Mutating a minibinder against a Burkholderiales SCO family protein

A histidine sits in the middle of this site, on a target helix, with nonpolar side chains to one side and charged ones to the other. The target is an SCO family protein from Burkholderiales, possibly a single domain of it, and the binder is a 66-residue minibinder. All structures and binding outcomes here came from prediction, and none was measured.

Target sequence: MPDLHLVRSDGSRTAFPQALDDGRPVALNFIYTSCTAICPVLSHSFAEFQRRLGPDRERVHMVSISIDPEQDTPRRLAEYAAHFEPGPQWEFYTGSAEASASLQRAFQAWFGGKMHHRPVTFLRAAPGQPWVRLEGFITPDELLVEYRRLVVPR

Starting binder sequence: DKEREKLKFFIKSLFNLFKWLLEKGKISEKTYKKMKKELEEYVKKNDDIEEVFDFFLKILKKYYKN

Predicted structure:
Amino acid sequence: MPDLHLVRSDGSRTAFPQALDDGRPVALNFIYTSCTAICPVLSHSFAEFQRRLGPDRERVHMVSISIDPEQDTPRRLAEYAAHFEPGPQWEFYTGSAEASASLQRAFQAWFGGKMHHRPVTFLRAAPGQPWVRLEGFITPDELLVEYRRLVVPR
Amino acid sequence: DKEREKLKFFIKSLFNLFKWLLEKGKISEKTYKKMKKELEEYVKKNDDIEEVFDFFLKILKKYYKN
Repeated sequence: MPDLHLVRSDGSRTAFPQALDDGRPVALNFIYTSCTAICPVLSHSFAEFQRRLGPDRERVHMVSISIDPEQDTPRRLAEYAAHFEPGPQWEFYTGSAEASASLQRAFQAWFGGKMHHRPVTFLRAAPGQPWVRLEGFITPDELLVEYRRLVVPR
Repeated sequence: DKEREKLKFFIKSLFNLFKWLLEKGKISEKTYKKMKKELEEYVKKNDDIEEVFDFFLKILKKYYKN
């Protein structure tokens, strides 16, 4: 995978996928801010997952990546994120069209354009470990089950 | 005030998902009207985001099997 740069919602530039490799498990989804149906429901699931983890939420690196970087400026992304009260462990990224396309291909999460976006969630236990792909509208409880299964050996 | 705006955004997003399912042909108009009515009646009596979201997901499981 080529080295990529993305932009956090606070405007800072970040190297990818290296930003994901801080030792914590990762929960990742793809969104865009003009999405009024699928993305808010996915983001509310992440918000409830965060809430149900309580203090343990700091043990997971939560990541939402925009698939519409031309419209999703860092400011628009921050405004979208504010609806969900994200903690410091939950980061929102935008970037260039090239970086976005590369990430969507790497995760096999391109569906023919943003109008065809489908609900998918990714979990990884640690750097170098495989990604677990979860299809559909996964509930916060289902996400918790899958997360705990992933981070507890055996 | 800000809490009221967050609640409005939250509730609207849930109804938007029901509409999206209809527009994509994943549920019938008859089913959409039932789902919408059930959520409308529930949110009149309950503004706890966690409870509303859990109820929304129960509606989704009851009427949408994929």

The starting binder met the target with helices 1 and 3, which flanked that histidine, His44. Helix 1 reached from the target's Glu85 to its Thr36, Ala37 and Phe137, while helix 3 lay across Val41, Glu48, Arg51 and Pro140. Each trial made one mutation in the baseline, meaning the best design up to that point.

Trial 1. With Leu60 to Lys in helix 3, the binder's predicted affinity for the target fell sharply. The leucine had made no consistent contact with the target, yet with lysine the binder could not be placed with any confidence. Leu60 may have supported the binder's own hydrophobic core, where a charge would be costly. The starting design remained the baseline.

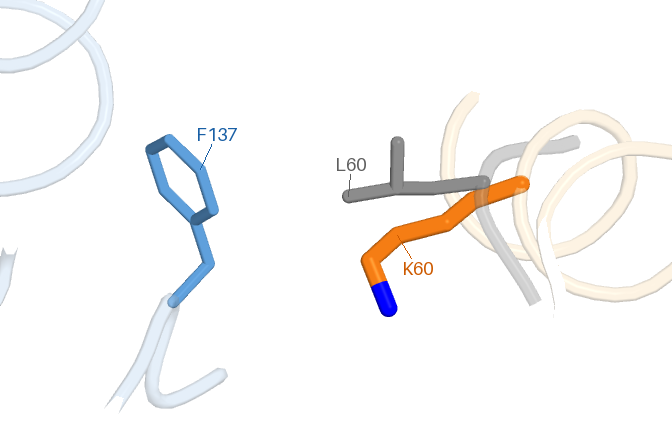
Leu60 to Lys near the target's Phe137, with the old side chain in gray, the new one in orange and target residues in blue. Here and below, any dashes link polar atoms that lie close in one sampled model; only those that persist from model to model count as bonds in the text.

Trial 2. For predicted binding, Asn16 to Ala in helix 1 was strongly detrimental. The asparagine had hydrogen bonded to the backbone of the target's Thr36 and rested against Thr36 and Ala37. Alanine kept only the Ala37 contact. A methyl group cannot hydrogen bond, so the likely cost was a lost anchor on this target loop.

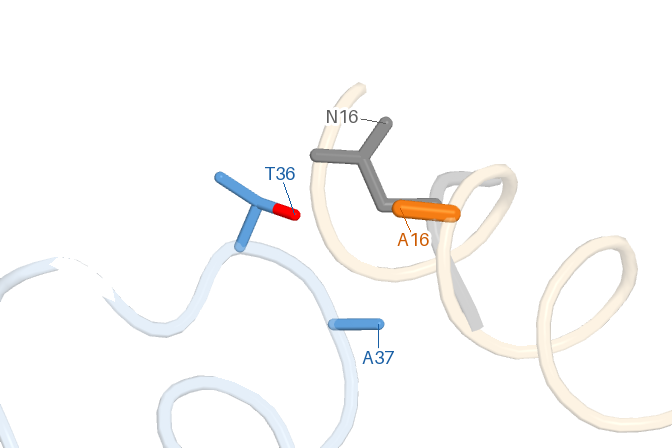
Asn16 to Ala, with the target's Thr36 and Ala37.

Trial 3. The thing to know about Phe53 to Trp, in helix 3, is that it weakened the modelled interaction. Phenylalanine had lain against the target's His44, Ser45, Glu48 and Pro140, and tryptophan traded Glu48 for Val41. The binder's Glu50 gained a salt bridge to Arg52, but its Phe9 and Ser13 left Pro40 and its Trp20 left Phe137. The larger ring probably disturbed the seating of helix 1.

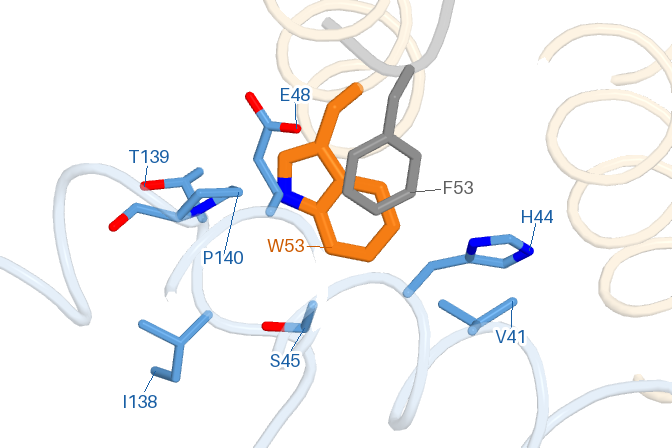
Phe53 to Trp among target residues including Val41, His44, Ser45, Glu48 and Pro140.

Trial 4. After Lys26 to Ala, in a binder loop, the predicted affinity was lower. Neither side chain held a lasting contact with the target, although the binder's Phe53 lost touch with the target's Glu48. The contacts offered no clear explanation.

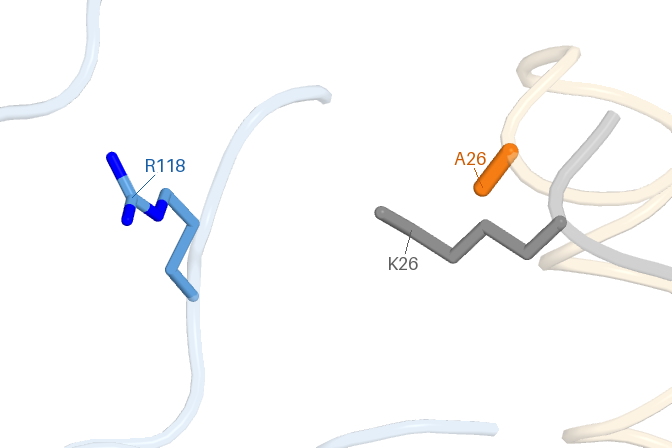
Lys26 to Ala, with the target's Arg118.

Trial 5. With Lys6 to Gly in helix 1, the computed affinity dropped. The lysine had lain along the target's Glu85 and formed a salt bridge with it, and glycine did neither. Elsewhere the binder's Glu50 paired with Arg52, and its Trp20 left Phe137. Either the lost charge pair or glycine's tendency to loosen helices could have been responsible.

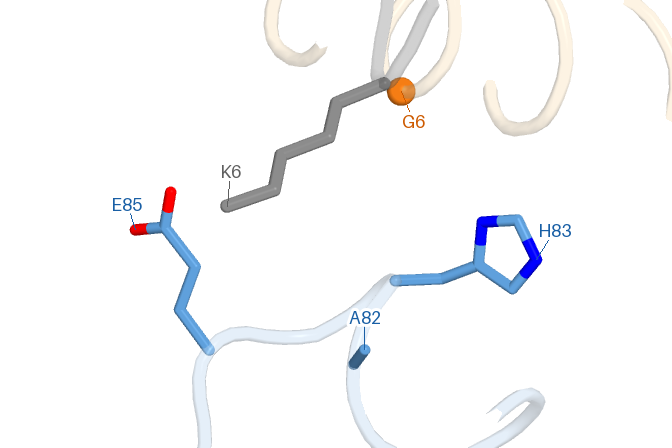
Lys6 to Gly, with the target's Ala82, His83 and Glu85.

Trial 6. As far as predicted binding went, Asn16 to Arg was detrimental. Arginine still touched the target's Thr36 but gave up the backbone hydrogen bond and the Ala37 contact. The binder also gained the Glu50 bridge to Arg52, while its Phe9 left Pro40 and its Trp20 left Phe137. Alanine had lost the same hydrogen bond, which suggested that asparagine's short amide had the reach this loop needed.

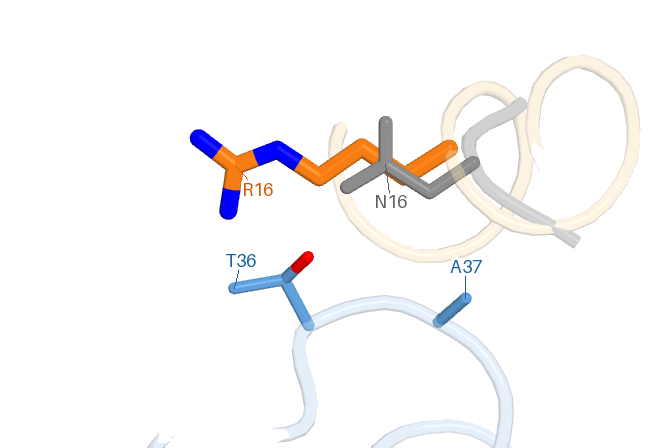
Asn16 to Arg beside the target's Thr36 and Ala37.

Trial 7. Glu50 to Ser, in helix 3, strengthened the modelled interaction. The glutamate had formed a salt bridge with the target's Arg51, but it had also sat near the negatively charged Glu48. Serine hydrogen bonded to both. Removing the repulsion while keeping polar contacts plausibly outweighed losing the bridge, along with the contact between the binder's Trp20 and Phe137. This design became the baseline.

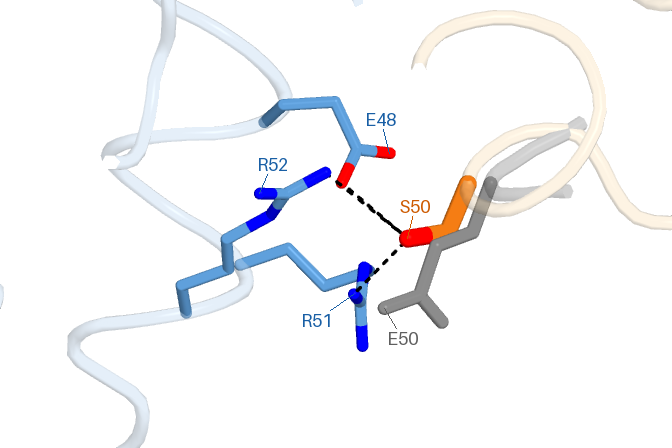
Glu50 to Ser, with the target's Glu48, Arg51 and Arg52.

Trial 8. After Leu60 to Lys, now on the Ser50 baseline, the predicted affinity was much lower. The leucine again had no regular target partner, and the lysine only grazed the target's Phe137. The binder's Leu17 lost Ala37 and Ile38, and its Phe53 lost Val41. Those losses fitted the idea of a charge unsettling the nearby hydrophobic packing.

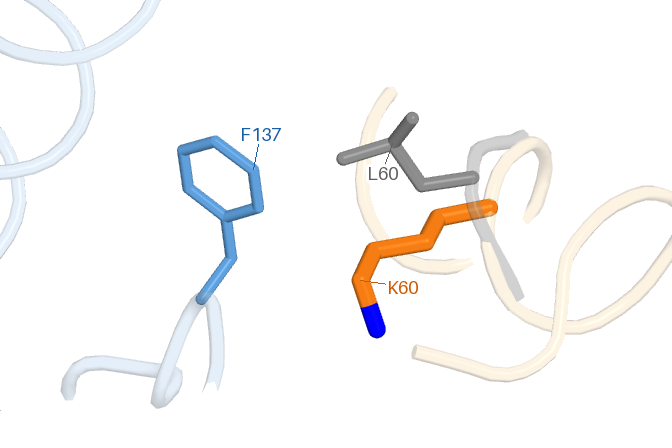
Leu60 to Lys on the Ser50 design, with the target's Phe137.

Trial 9. With Phe10 to Tyr in helix 1, the expected affinity fell steeply. Both rings rested against the target's His44, so the contacts did not explain the loss. The added hydroxyl may have been crowded, or buried without a hydrogen-bonding partner.

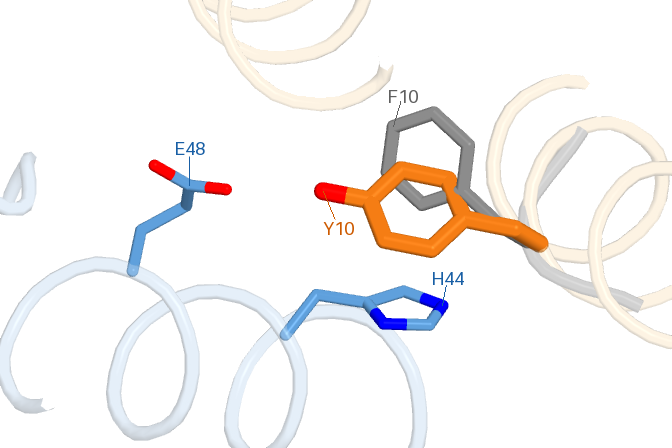
Phe10 to Tyr, with the target's His44 and Glu48.

Trial 10. For modelled binding, Phe53 to Tyr was highly detrimental. Tyrosine kept the phenylalanine's contacts with the target's Val41, His44, Ser45 and Pro140, and even hydrogen bonded to the backbone of Val41 and Ser45. Like tryptophan, though, it lost Glu48. The spot seemed to be sized for phenylalanine, and new hydrogen bonds apparently could not make up for a poorer fit.

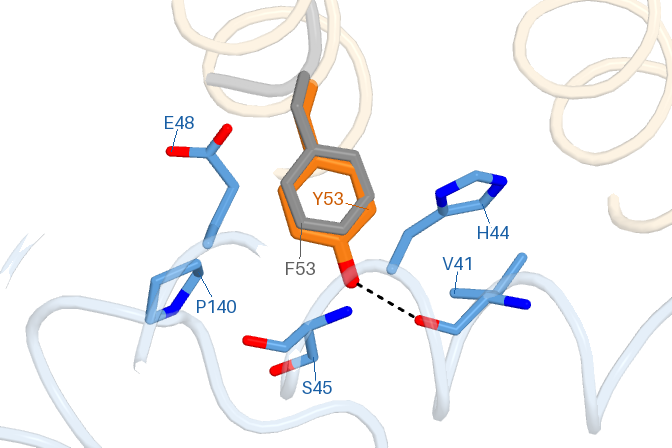
Phe53 to Tyr among the target's Val41, His44, Ser45, Glu48 and Pro140.

Trial 11. Phe56 to Tyr, in helix 3, weakened the predicted interaction. Both residues leaned on the target's Val41, leaving no change in contacts to account for the result. A valine side chain offers a hydroxyl nothing to bond with, so the cost may have come from shedding water.

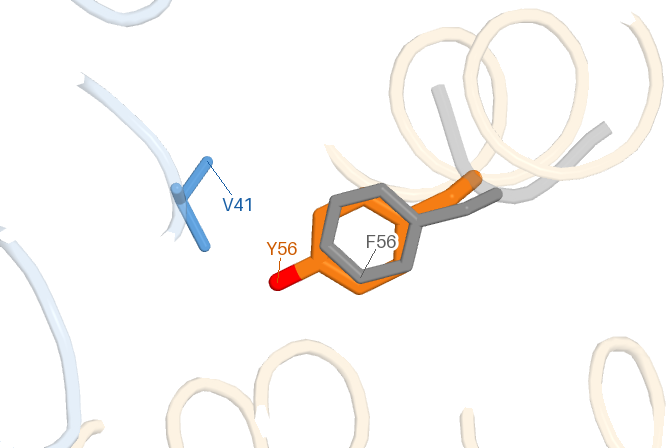
Phe56 to Tyr beside the target's Val41.

Trial 12. After Phe10 to Asn, the computed affinity was lower. The asparagine gave up the ring contact with the target's His44 and hydrogen bonded to the backbone of His83 instead. The binder's Asn16 also settled against Thr36, and its Trp20 regained Phe137. Taken with the tyrosine result, this suggested that a wholly nonpolar ring suited the position better than either polar replacement.

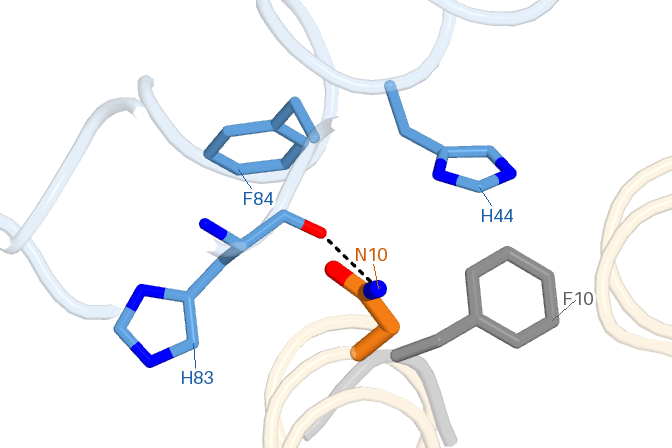
Phe10 to Asn, with the target's His44, His83 and Phe84.

Trial 13. With Asn66 to Gln at the binder's C-terminus, the predicted affinity rose. Asparagine had only brushed the target's Phe137. Glutamine lay against Gly136 and Phe137 and hydrogen bonded to the Phe137 backbone, presumably because its extra methylene brought the amide within reach. The mutation joined Ser50 in the baseline.

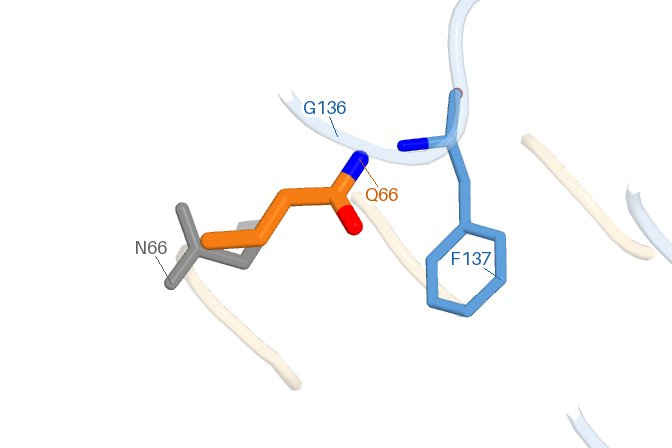
Asn66 to Gln, with the target's Gly136 and Phe137.

Trial 14. For predicted binding, Ser13 to Ala in helix 1 was detrimental. The serine had hydrogen bonded to the target's His44, whereas alanine sat against Pro40. The binder's Phe9 likewise moved from His44 to Pro40, and its Asn16 picked up Ala37. The added nonpolar contacts apparently did not replace the hold on the histidine.

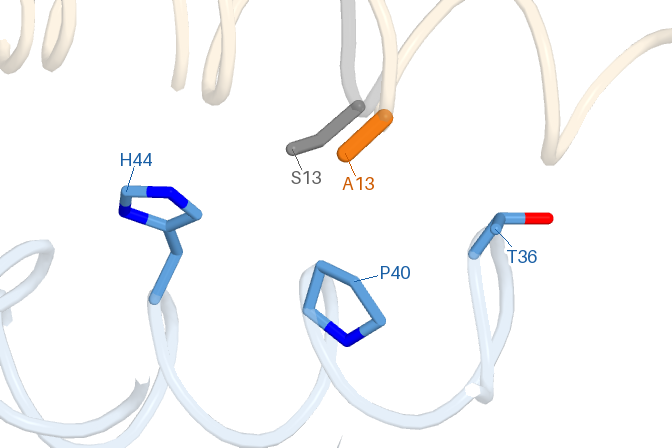
Ser13 to Ala, with the target's Thr36, Pro40 and His44.

Trial 15. Leu60 to Lys, this time with Ser50 and Gln66 in place, greatly weakened the modelled interaction. The leucine now rested on the target's Phe137, as did the lysine. Helix 1 rearranged its contacts, however: Phe9 and Ser13 lost His44 and Leu17 lost Ala37, while Phe9 gained Pro40 and Asn16 gained Ala37. Lysine had fared badly whether or not Leu60 touched the target, pointing to a structural role for the leucine.

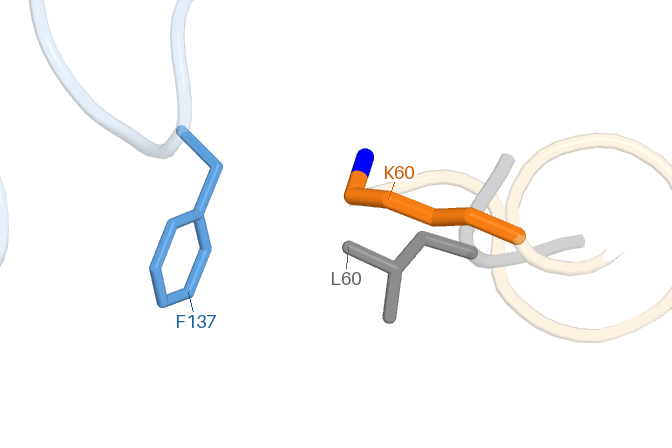
Leu60 to Lys on the Ser50 and Gln66 design, with the target's Phe137.

Trial 16. After Leu57 to Thr in helix 3, the predicted affinity was about the same. Both side chains touched the target's Thr139, and the binder's Asp54 came near the like-charged Asp141. A smaller, more polar residue seemed to be enough to hold this contact, but the baseline kept its leucine.

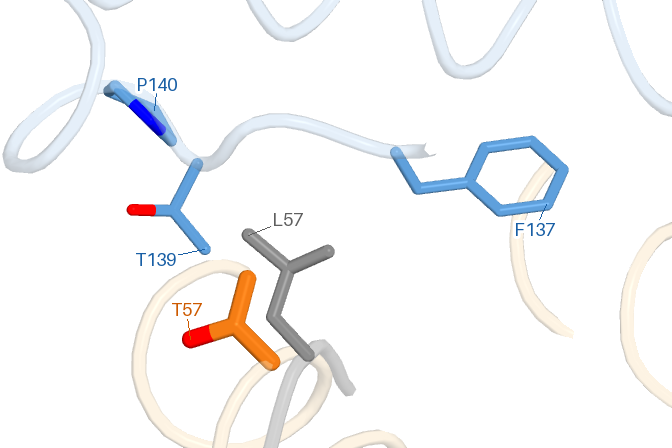
Leu57 to Thr, with the target's Phe137, Thr139 and Pro140.

Trial 17. With Glu5 to Lys in helix 1, the computed affinity stayed roughly where it was. Neither residue engaged the target, which probably explained why reversing the charge mattered so little. The mutation was not carried forward.

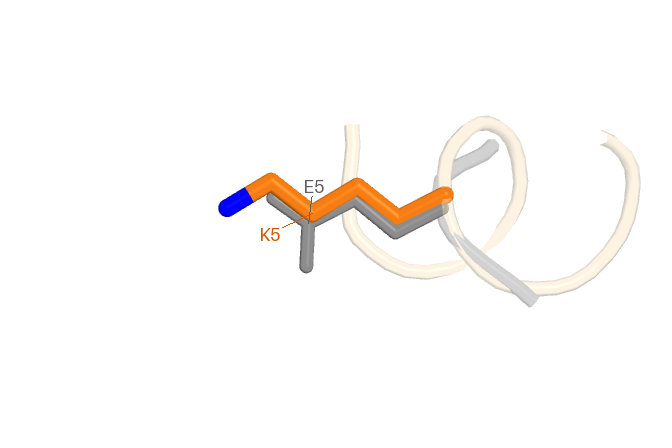
Glu5 to Lys, with no target residue close enough to be drawn.

The best design overall came from trial 13 and carried Glu50 to Ser and Asn66 to Gln. It was predicted to bind far better than the starting design, with a confidently modelled interface.

Final binder sequence: DKEREKLKFFIKSLFNLFKWLLEKGKISEKTYKKMKKELEEYVKKNDDISEVFDFFLKILKKYYKQ

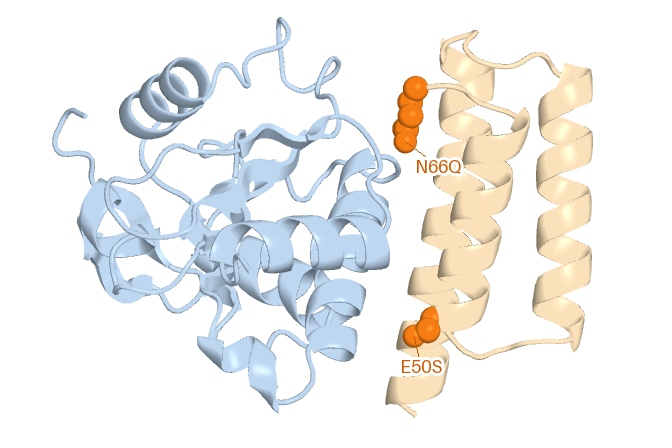
The whole final complex, with the target in pale blue, the binder in pale orange and the side chains that differ from the start as orange spheres.

For this target, the predictions favored plain phenylalanine rings at binder positions 10, 53 and 56, covering the target's His44, Val41 and Pro140. They also favored Leu60, probably as structural support. The binder's Phe9, Leu17 and Trp20 supplied further nonpolar contact, though they were never mutated.

Around that core, the predictions favored polar side chains of the right length: binder Ser13 for the target's His44, Asn16 for the Thr36 backbone, Ser50 for Glu48 and Arg51, Gln66 for the Phe137 backbone, and Lys6 opposite Glu85. Binder positions 5 and 57 tolerated the changes tried, while Lys26 was preferred to alanine for unclear reasons. What the predictions argued against was a lysine at 60, hydroxyls on the three key rings, extra bulk at 53, the loss of the polar anchors, and a negative charge next to the target's Glu48.